# Fitting a minibinder to a Hymenobacter thioredoxin domain

The binder covers a stretch of helices and strands on a thioredoxin domain-containing protein from Hymenobacter, where hydrophobic side chains lie among charged ones. A model predicts every structure and binding effect here, and none is measured.

Target sequence: MKIIDTNDEGLRTLIHDYPRVLAKFTSSNCPICELLAPPFERFALDTTYQTTAFLRLDASENPVARKMMDTKVAPFFVSYCRGQLVECDTLRTEEEVLQMLRQLQGCTDTAAVPV

Starting binder, 90 residues: MEITRISEVEEGYIKIEFEVERGGRKVKRLSLIDLIKGEEEFLPMEFPEEVKRKIIREFIKKYKELKEKGKSKEEIIKELFKELKKLLNQ

This is the structural model for those sequences.
Amino acid sequence: MKIIDTNDEGLRTLIHDYPRVLAKFTSSNCPICELLAPPFERFALDTTYQTTAFLRLDASENPVARKMMDTKVAPFFVSYCRGQLVECDTLRTEEEVLQMLRQLQGCTDTAAVPV
Amino acid sequence: MEITRISEVEEGYIKIEFEVERGGRKVKRLSLIDLIKGEEEFLPMEFPEEVKRKIIREFIKKYKELKEKGKSKEEIIKELFKELKKLLNQ
Repeated sequence: MKIIDTNDEGLRTLIHDYPRVLAKFTSSNCPICELLAPPFERFALDTTYQTTAFLRLDASENPVARKMMDTKVAPFFVSYCRGQLVECDTLRTEEEVLQMLRQLQGCTDTAAVPV
Repeated sequence: MEITRISEVEEGYIKIEFEVERGGRKVKRLSLIDLIKGEEEFLPMEFPEEVKRKIIREFIKKYKELKEKGKSKEEIIKELFKELKKLLNQ
């Protein structure tokens, strides 16, 4: 699936349009954001994740995304299962992104992830 | 579940950070609450809707009370943390 460049309003809508969503919050002058761009695109196109929406937001232009990051640095990743946030963190490697994706694949079309 | 931090990231916006264990891993989560609108900003806590509404209601009440008394941001956050723990029986 093509990566969706979006904003705070699009995030609010899109987390309910797909069964699973992985959002990447970026900033300017972010070498790790650039490092992770190719694997993020590769995962988005991988048929394993064909029902997962991959979103990209520029935190400098999106106040809610910025508030979610707060003092953390980009790239900040947030996953959603049926519109509910299930994991968030600054990630630095392809393997860390893949780990978050694996956790997200446990999300079904039913009941929210248990506490 | 462990609440790890509460902060006011902008006036009237409260961020709650917490960790849950899933599949033998600690997983970080957050909730962002807009105390002006009285609603959770698309980052809900993993609680029944009634529990979430009660948290928001009590946070608004406590926040307004302490702001009117001229309390510092640090004191307001400390009191909100106590209130959250009470509401969650922790």

Each design is built from the running best and compared with it.

## Around target Arg12 and Lys67

Design 1. What follows from changing binder glutamate 41 to aspartate?

Result: A large predicted loss. Glu41, in a loop, forms a salt bridge with target Arg12; with Asp41, the model cannot place the binder reliably. The charge is the same, so the shorter reach may be responsible.

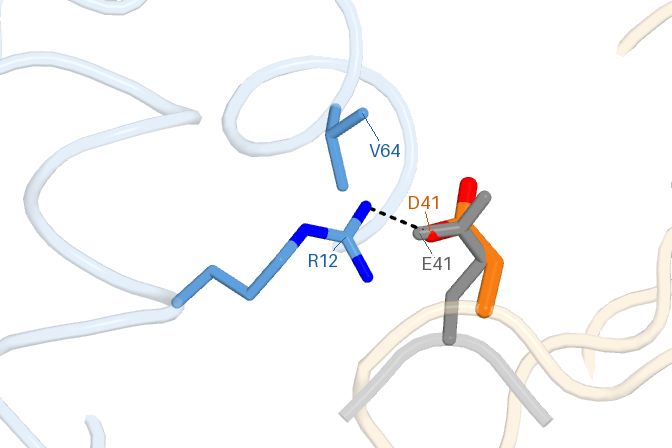
Glutamate 41 to aspartate near target Arg12 and Val64, with the old side chain gray, the new orange and target residues blue. Only one of the repeated predictions is pictured each time, with dashes for its possible hydrogen bonds; the text goes by what most predictions agree on, which may be fewer bonds.

Design 2. What about glutamate 10 to asparagine, in the binder's first strand?

Result: This is expected to hurt greatly. Glu10 lies against target Lys67 and pairs with its charge. Shorter, neutral asparagine cannot form that salt bridge, which may be why the binder's placement becomes uncertain.

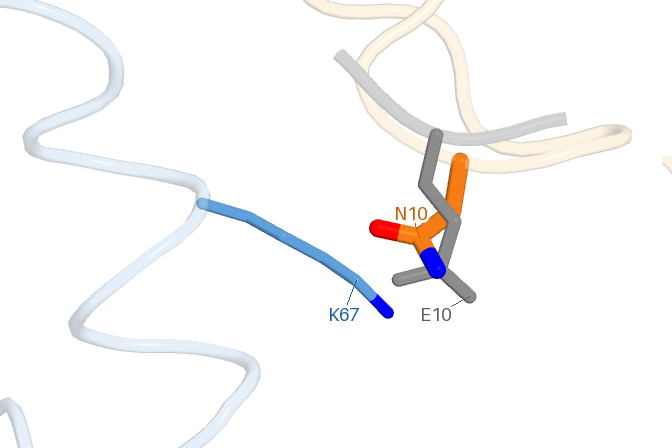
Glutamate 10 to asparagine beside target Lys67.

Design 3. How does tyrosine 13 to tryptophan, in the second strand, fare?

Result: A large predicted gain makes this the running best. Both rings rest against target Lys67, and the broader tryptophan plausibly covers more of its hydrocarbon stem. The gain comes despite binder Arg25 losing its salt bridge to target Glu87.

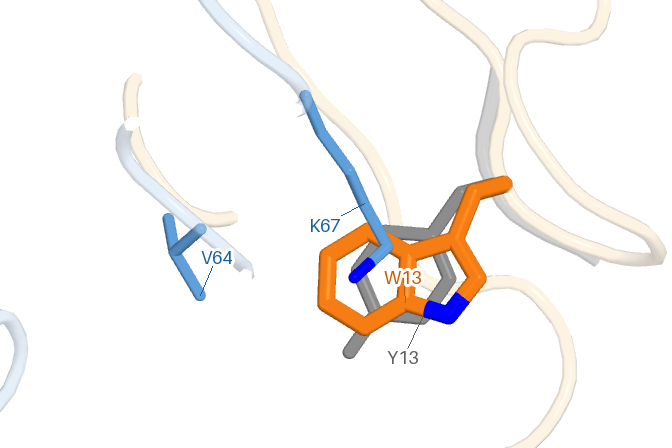
Tyrosine 13 to tryptophan near target Val64 and Lys67.

## The Met68 patch and its neighbors

Design 4. What happens with glutamate 17 to arginine plus leucine 30 to aspartate?

Result: The pair brings a large predicted loss. Binder Glu17 only grazes target Lys72, while Arg17 bridges to target Asp89, which binder Lys28 releases. Leu30, in the third strand, nestles against target Met68, Phe76, Leu85 and Cys88; Asp30 keeps only Cys88. A charge in this oily patch is the likely culprit, though neither change is tested alone.

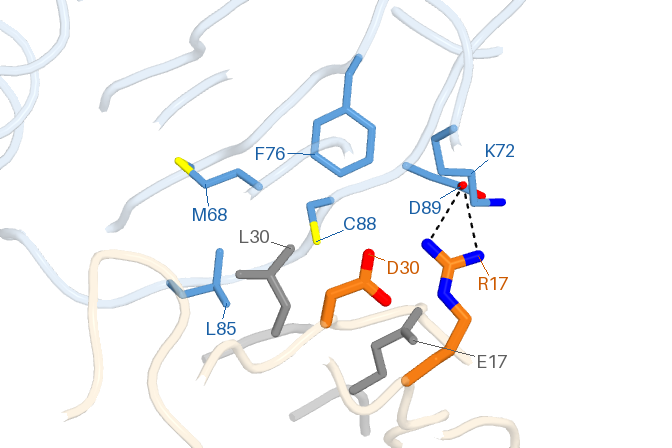
Leucine 30 to aspartate and glutamate 17 to arginine, with target Met68, Lys72, Phe76, Leu85, Cys88 and Asp89.

Design 5. And leucine 30 to tryptophan with leucine 32 to isoleucine?

Result: Together they are expected to hurt badly. Leu30 occupies the hydrophobic patch and Leu32 touches target Lys67, but the variant has no dependable placement. Tryptophan may be too bulky, or isoleucine's branching may fit poorly.

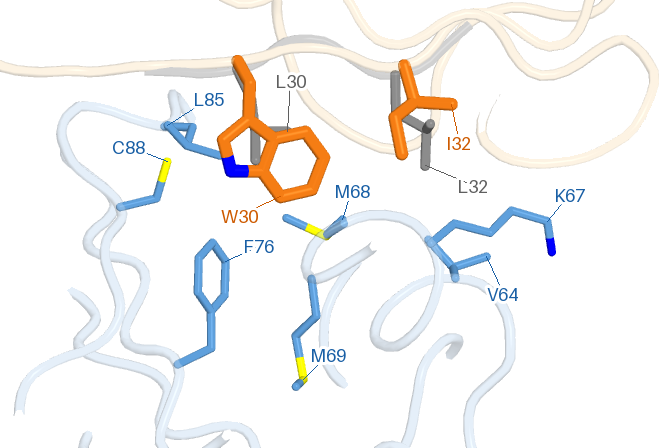
Leucine 30 to tryptophan and leucine 32 to isoleucine, laid onto the earlier pose near target Lys67, Met68, Phe76 and Leu85.

Design 6. What does lysine 15 to leucine do?

Result: The predicted loss is large. Lys15, in the second strand, forms a salt bridge with target Asp70, whereas Leu15 touches target Met68. The added hydrophobic contact apparently cannot replace a polar partner at this exposed edge.

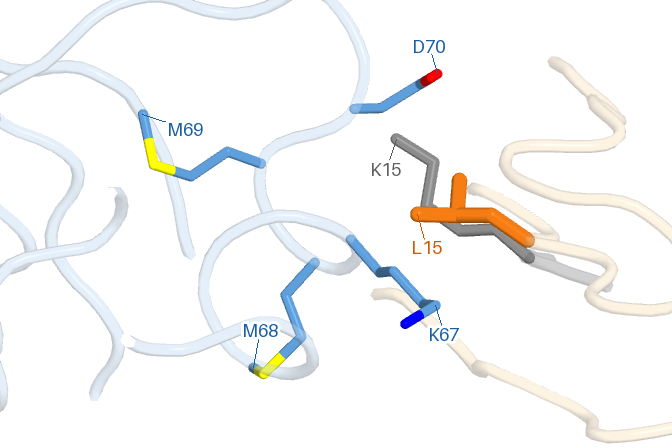
Lysine 15 to leucine near target Lys67, Met68, Met69 and Asp70.

Design 7. What comes of leucine 30 to methionine with phenylalanine 42 to proline?

Result: A predicted gain, and both changes enter the running best. Flexible, nonpolar Met30 keeps target Met68, Leu85 and Cys88 but leaves Phe76. Pro42 gives up the phenylalanine's contacts with target Leu11, Ile15, Met68 and Tyr80, and Lys15 loses its salt bridge. However, binder Glu40 gains a backbone hydrogen bond to target Arg12, and binder Glu41 reaches Met68. A resettled loop may compensate, but neither change can be credited alone.

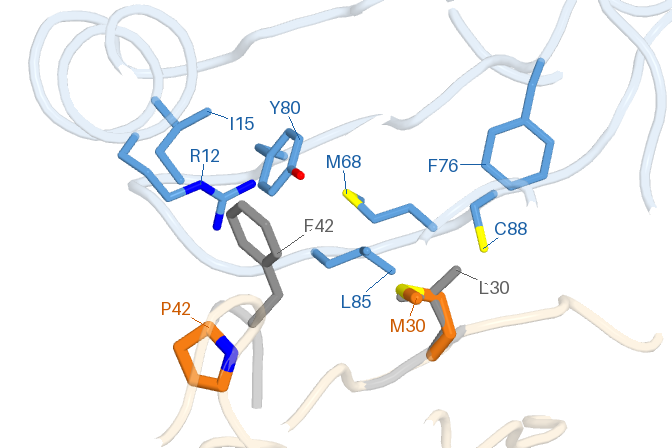
Leucine 30 to methionine and phenylalanine 42 to proline, with target Ile15, Met68, Phe76, Tyr80, Leu85 and Cys88.

Design 8. How does valine 9 to proline compare?

Result: It is expected to hurt. Both residues touch target Lys67 and Asp70, but the contacts just gained by binder Glu40 and Glu41 disappear. Proline may strain the first strand, though its own contacts do not explain the loss.

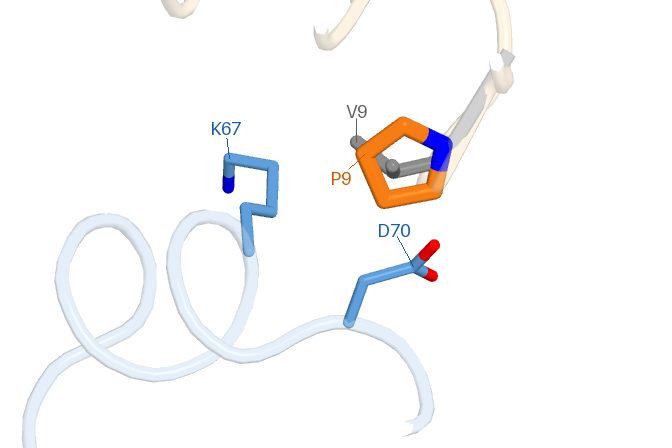
Valine 9 to proline beside target Lys67 and Asp70.

## The binder's loops and the target's strands

Design 9. What is the effect of glutamate 46 to serine?

Result: A large predicted loss. Neither loop residue holds a lasting contact with the target. The recent Glu40 and Glu41 contacts vanish again, but nothing at position 46 accounts for so large an effect.

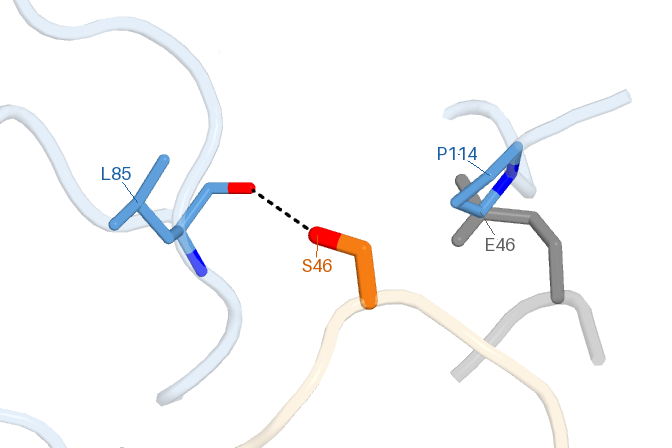
Glutamate 46 to serine near target Leu85 and Pro114, with the old binder laid onto the new pose.

Design 10. What about glycine 23 to asparagine with proline 44 to alanine?

Result: The pair is expected to help and becomes the running best. Neither old loop residue engages the target steadily. Now Asn23 hydrogen-bonds to target Gln103, as does binder Arg22, and Ala44 touches target Met68. Binder Lys15 and Glu17 bridge to target Asp70 and Lys72. Either change, or both, could be responsible.

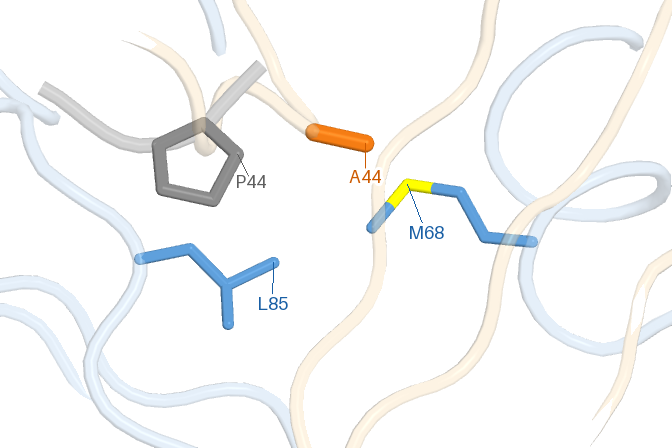
Proline 44 to alanine near target Met68 and Leu85, with the old binder laid onto the new pose.

Design 11. How do leucine 43 to glycine and glutamate 46 to serine fare together?

Result: Predicted binding is about level, so the running best stays. Leu43 now lies against target Leu11, Arg12 and Val64; glycine keeps only the backbone hydrogen bond to target Tyr80. Where Glu46 merely brushes target Gln84, Ser46 bonds to the backbone of target Leu85, as does binder Met45. These bonds may offset the lost packing.

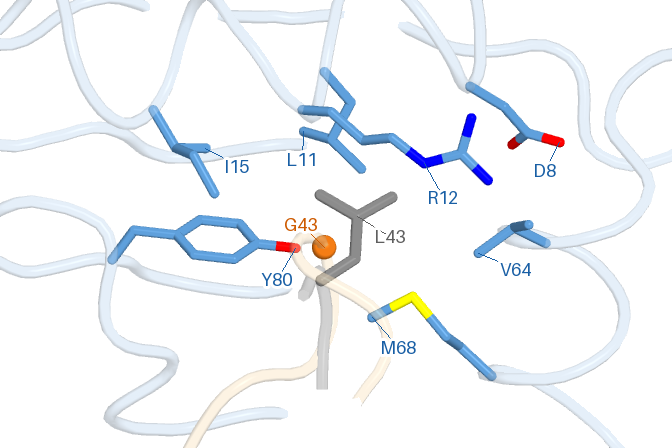
Leucine 43 to glycine among target Leu11, Arg12, Val64 and Tyr80.

Design 12. What if valine 9 to proline accompanies glutamate 46 to serine?

Result: Little predicted difference, and neither is kept. Pro9 retains valine's contacts, and Ser46 forms a backbone hydrogen bond with target Val113. Binder Ser7 bonds to target Asp70 as Lys15 loses its salt bridge. Each change alone brings a predicted loss before design 10, so context evidently matters.

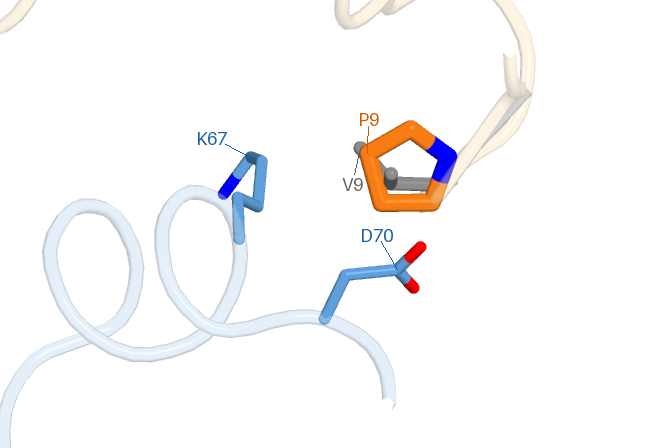
Valine 9 to proline with target Lys67 and Asp70.

Design 13. And leucine 43 to glycine alone?

Result: A predicted loss. Contacts with target Leu11, Arg12, Val64 and Tyr80 give way to a backbone hydrogen bond with target Leu85. Leucine's bulk seems useful, and comparison with design 11 suggests that Ser46 cushions its removal.

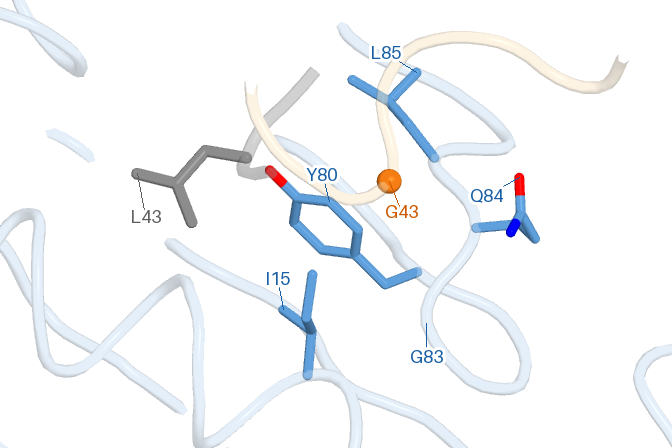
Leucine 43 to glycine near target Tyr80, Gln84 and Leu85, with the old binder laid onto the new pose.

## The polar rim

Design 14. What follows from valine 9 to proline with lysine 15 to leucine?

Result: This is expected to hurt severely. The binder shifts, and both positions leave target Asp70: Pro9 touches target Val64 and Lys67, and Leu15 touches Lys67 and Met68. Binder Glu10 and Trp13 lose Lys67, while binder Arg5 comes near its like charge. Design 6 makes Leu15 the stronger suspect.

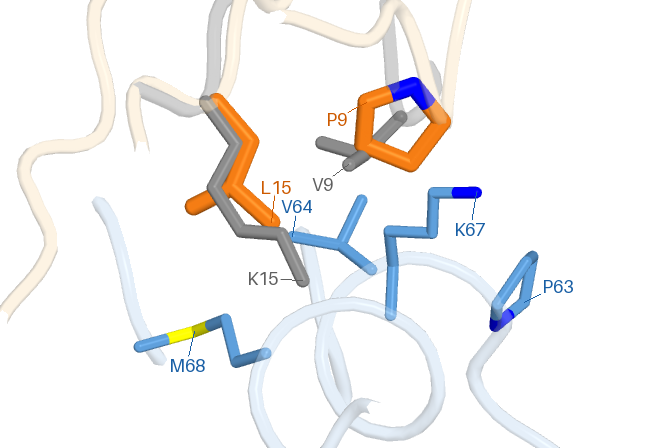
Lysine 15 to leucine and valine 9 to proline near target Val64, Lys67 and Met68, with the old binder laid onto the new pose.

Design 15. What do lysine 28 to glutamine and glutamate 41 to phenylalanine do?

Result: They give a large predicted loss. Gln28 keeps the backbone hydrogen bond to target Cys88 but loses the salt bridge to target Asp89. Phe41 still touches target Val64 but cannot pair with Arg12. Either missing charge could matter.

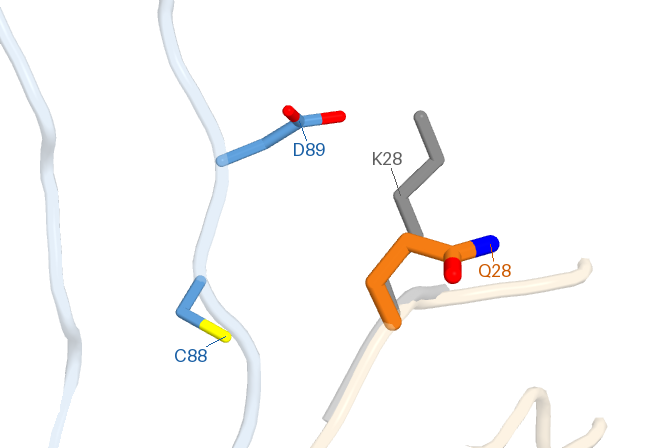
Lysine 28 to glutamine beside target Cys88 and Asp89.

Design 16. How about arginine 25 to leucine with arginine 29 to methionine?

Result: The prediction hardly moves, and the running best stands. Leu25 loses the salt bridge to target Glu87 but still touches Gln99 and Gln103. Met29, like the arginine, lies along target Leu85 and Val86. These third-strand positions seem to contribute more through packing than charge.

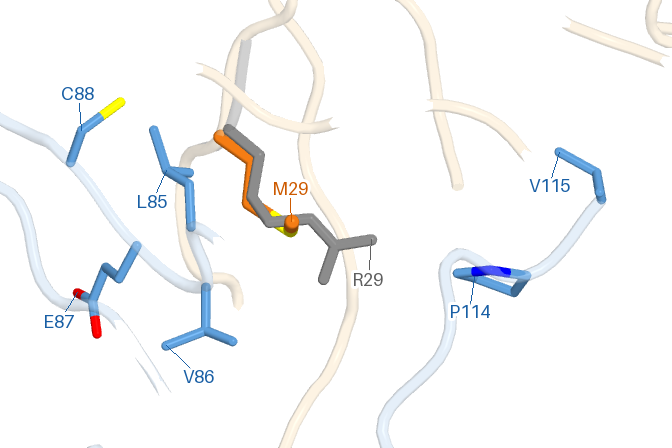
Arginine 29 to methionine near target Leu85, Val86, Glu87 and Cys88.

Design 17. What happens with glutamate 41 to lysine?

Result: A large loss is predicted. Glu41 pairs with target Arg12 and touches Val64, while Lys41 holds neither, probably repelled by the arginine. Binder Ala44 also loses target Met68.

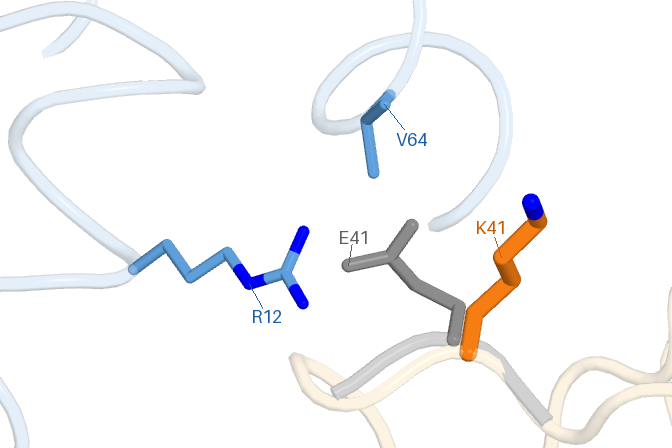
Glutamate 41 to lysine near target Arg12 and Val64.

Design 18. What comes of arginine 25 to threonine with glutamate 46 to arginine?

Result: No clear predicted effect, so neither is kept. Thr25 gives up target Glu87 and Gln99 and only skims Gln103. Arg46, reaching farther than glutamate, hydrogen-bonds to target Gln84 and the backbone of Gly83. The differences may cancel.

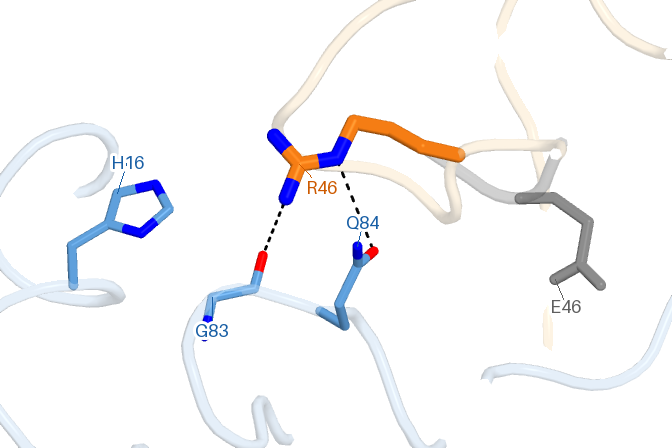
Glutamate 46 to arginine near target His16, Gly83 and Gln84.

## The whole interface

Design 10 is the overall best, a large predicted gain over the start with a confidently modelled interface. It carries Trp13, Asn23, Met30, Pro42 and Ala44.

Final sequence: MEITRISEVEEGWIKIEFEVERNGRKVKRMSLIDLIKGEEEPLAMEFPEEVKRKIIREFIKKYKELKEKGKSKEEIIKELFKELKKLLNQ

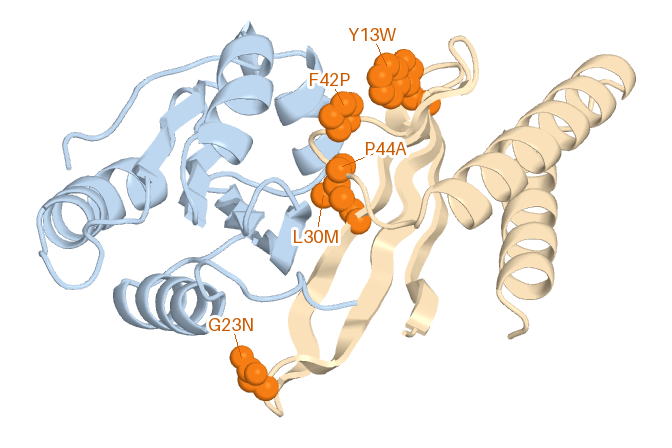
The final complex, with the target pale blue, the binder pale orange and side chains that differ from the start as orange spheres.

The predictions favor surrounding target Lys67 with binder Trp13 and acidic Glu10, and facing target Arg12 with glutamate at binder position 41. They favor lysine at binder position 15, beside target Asp70, and, less certainly, at 28, beside target Asp89.

The target's Met68 patch appears to want a medium-sized nonpolar side chain at binder position 30, while binder Leu43 covers target Leu11 and Val64. Asn23, Pro42 and Ala44 are favored only as parts of paired changes. Positions 25 and 29 look tolerant, and the effects at 9 and 46 depend on context.

The predictions argue against shortening or removing the acids at binder positions 10 and 41, against leucine at 15, and probably against a charge or a bulky ring at 30.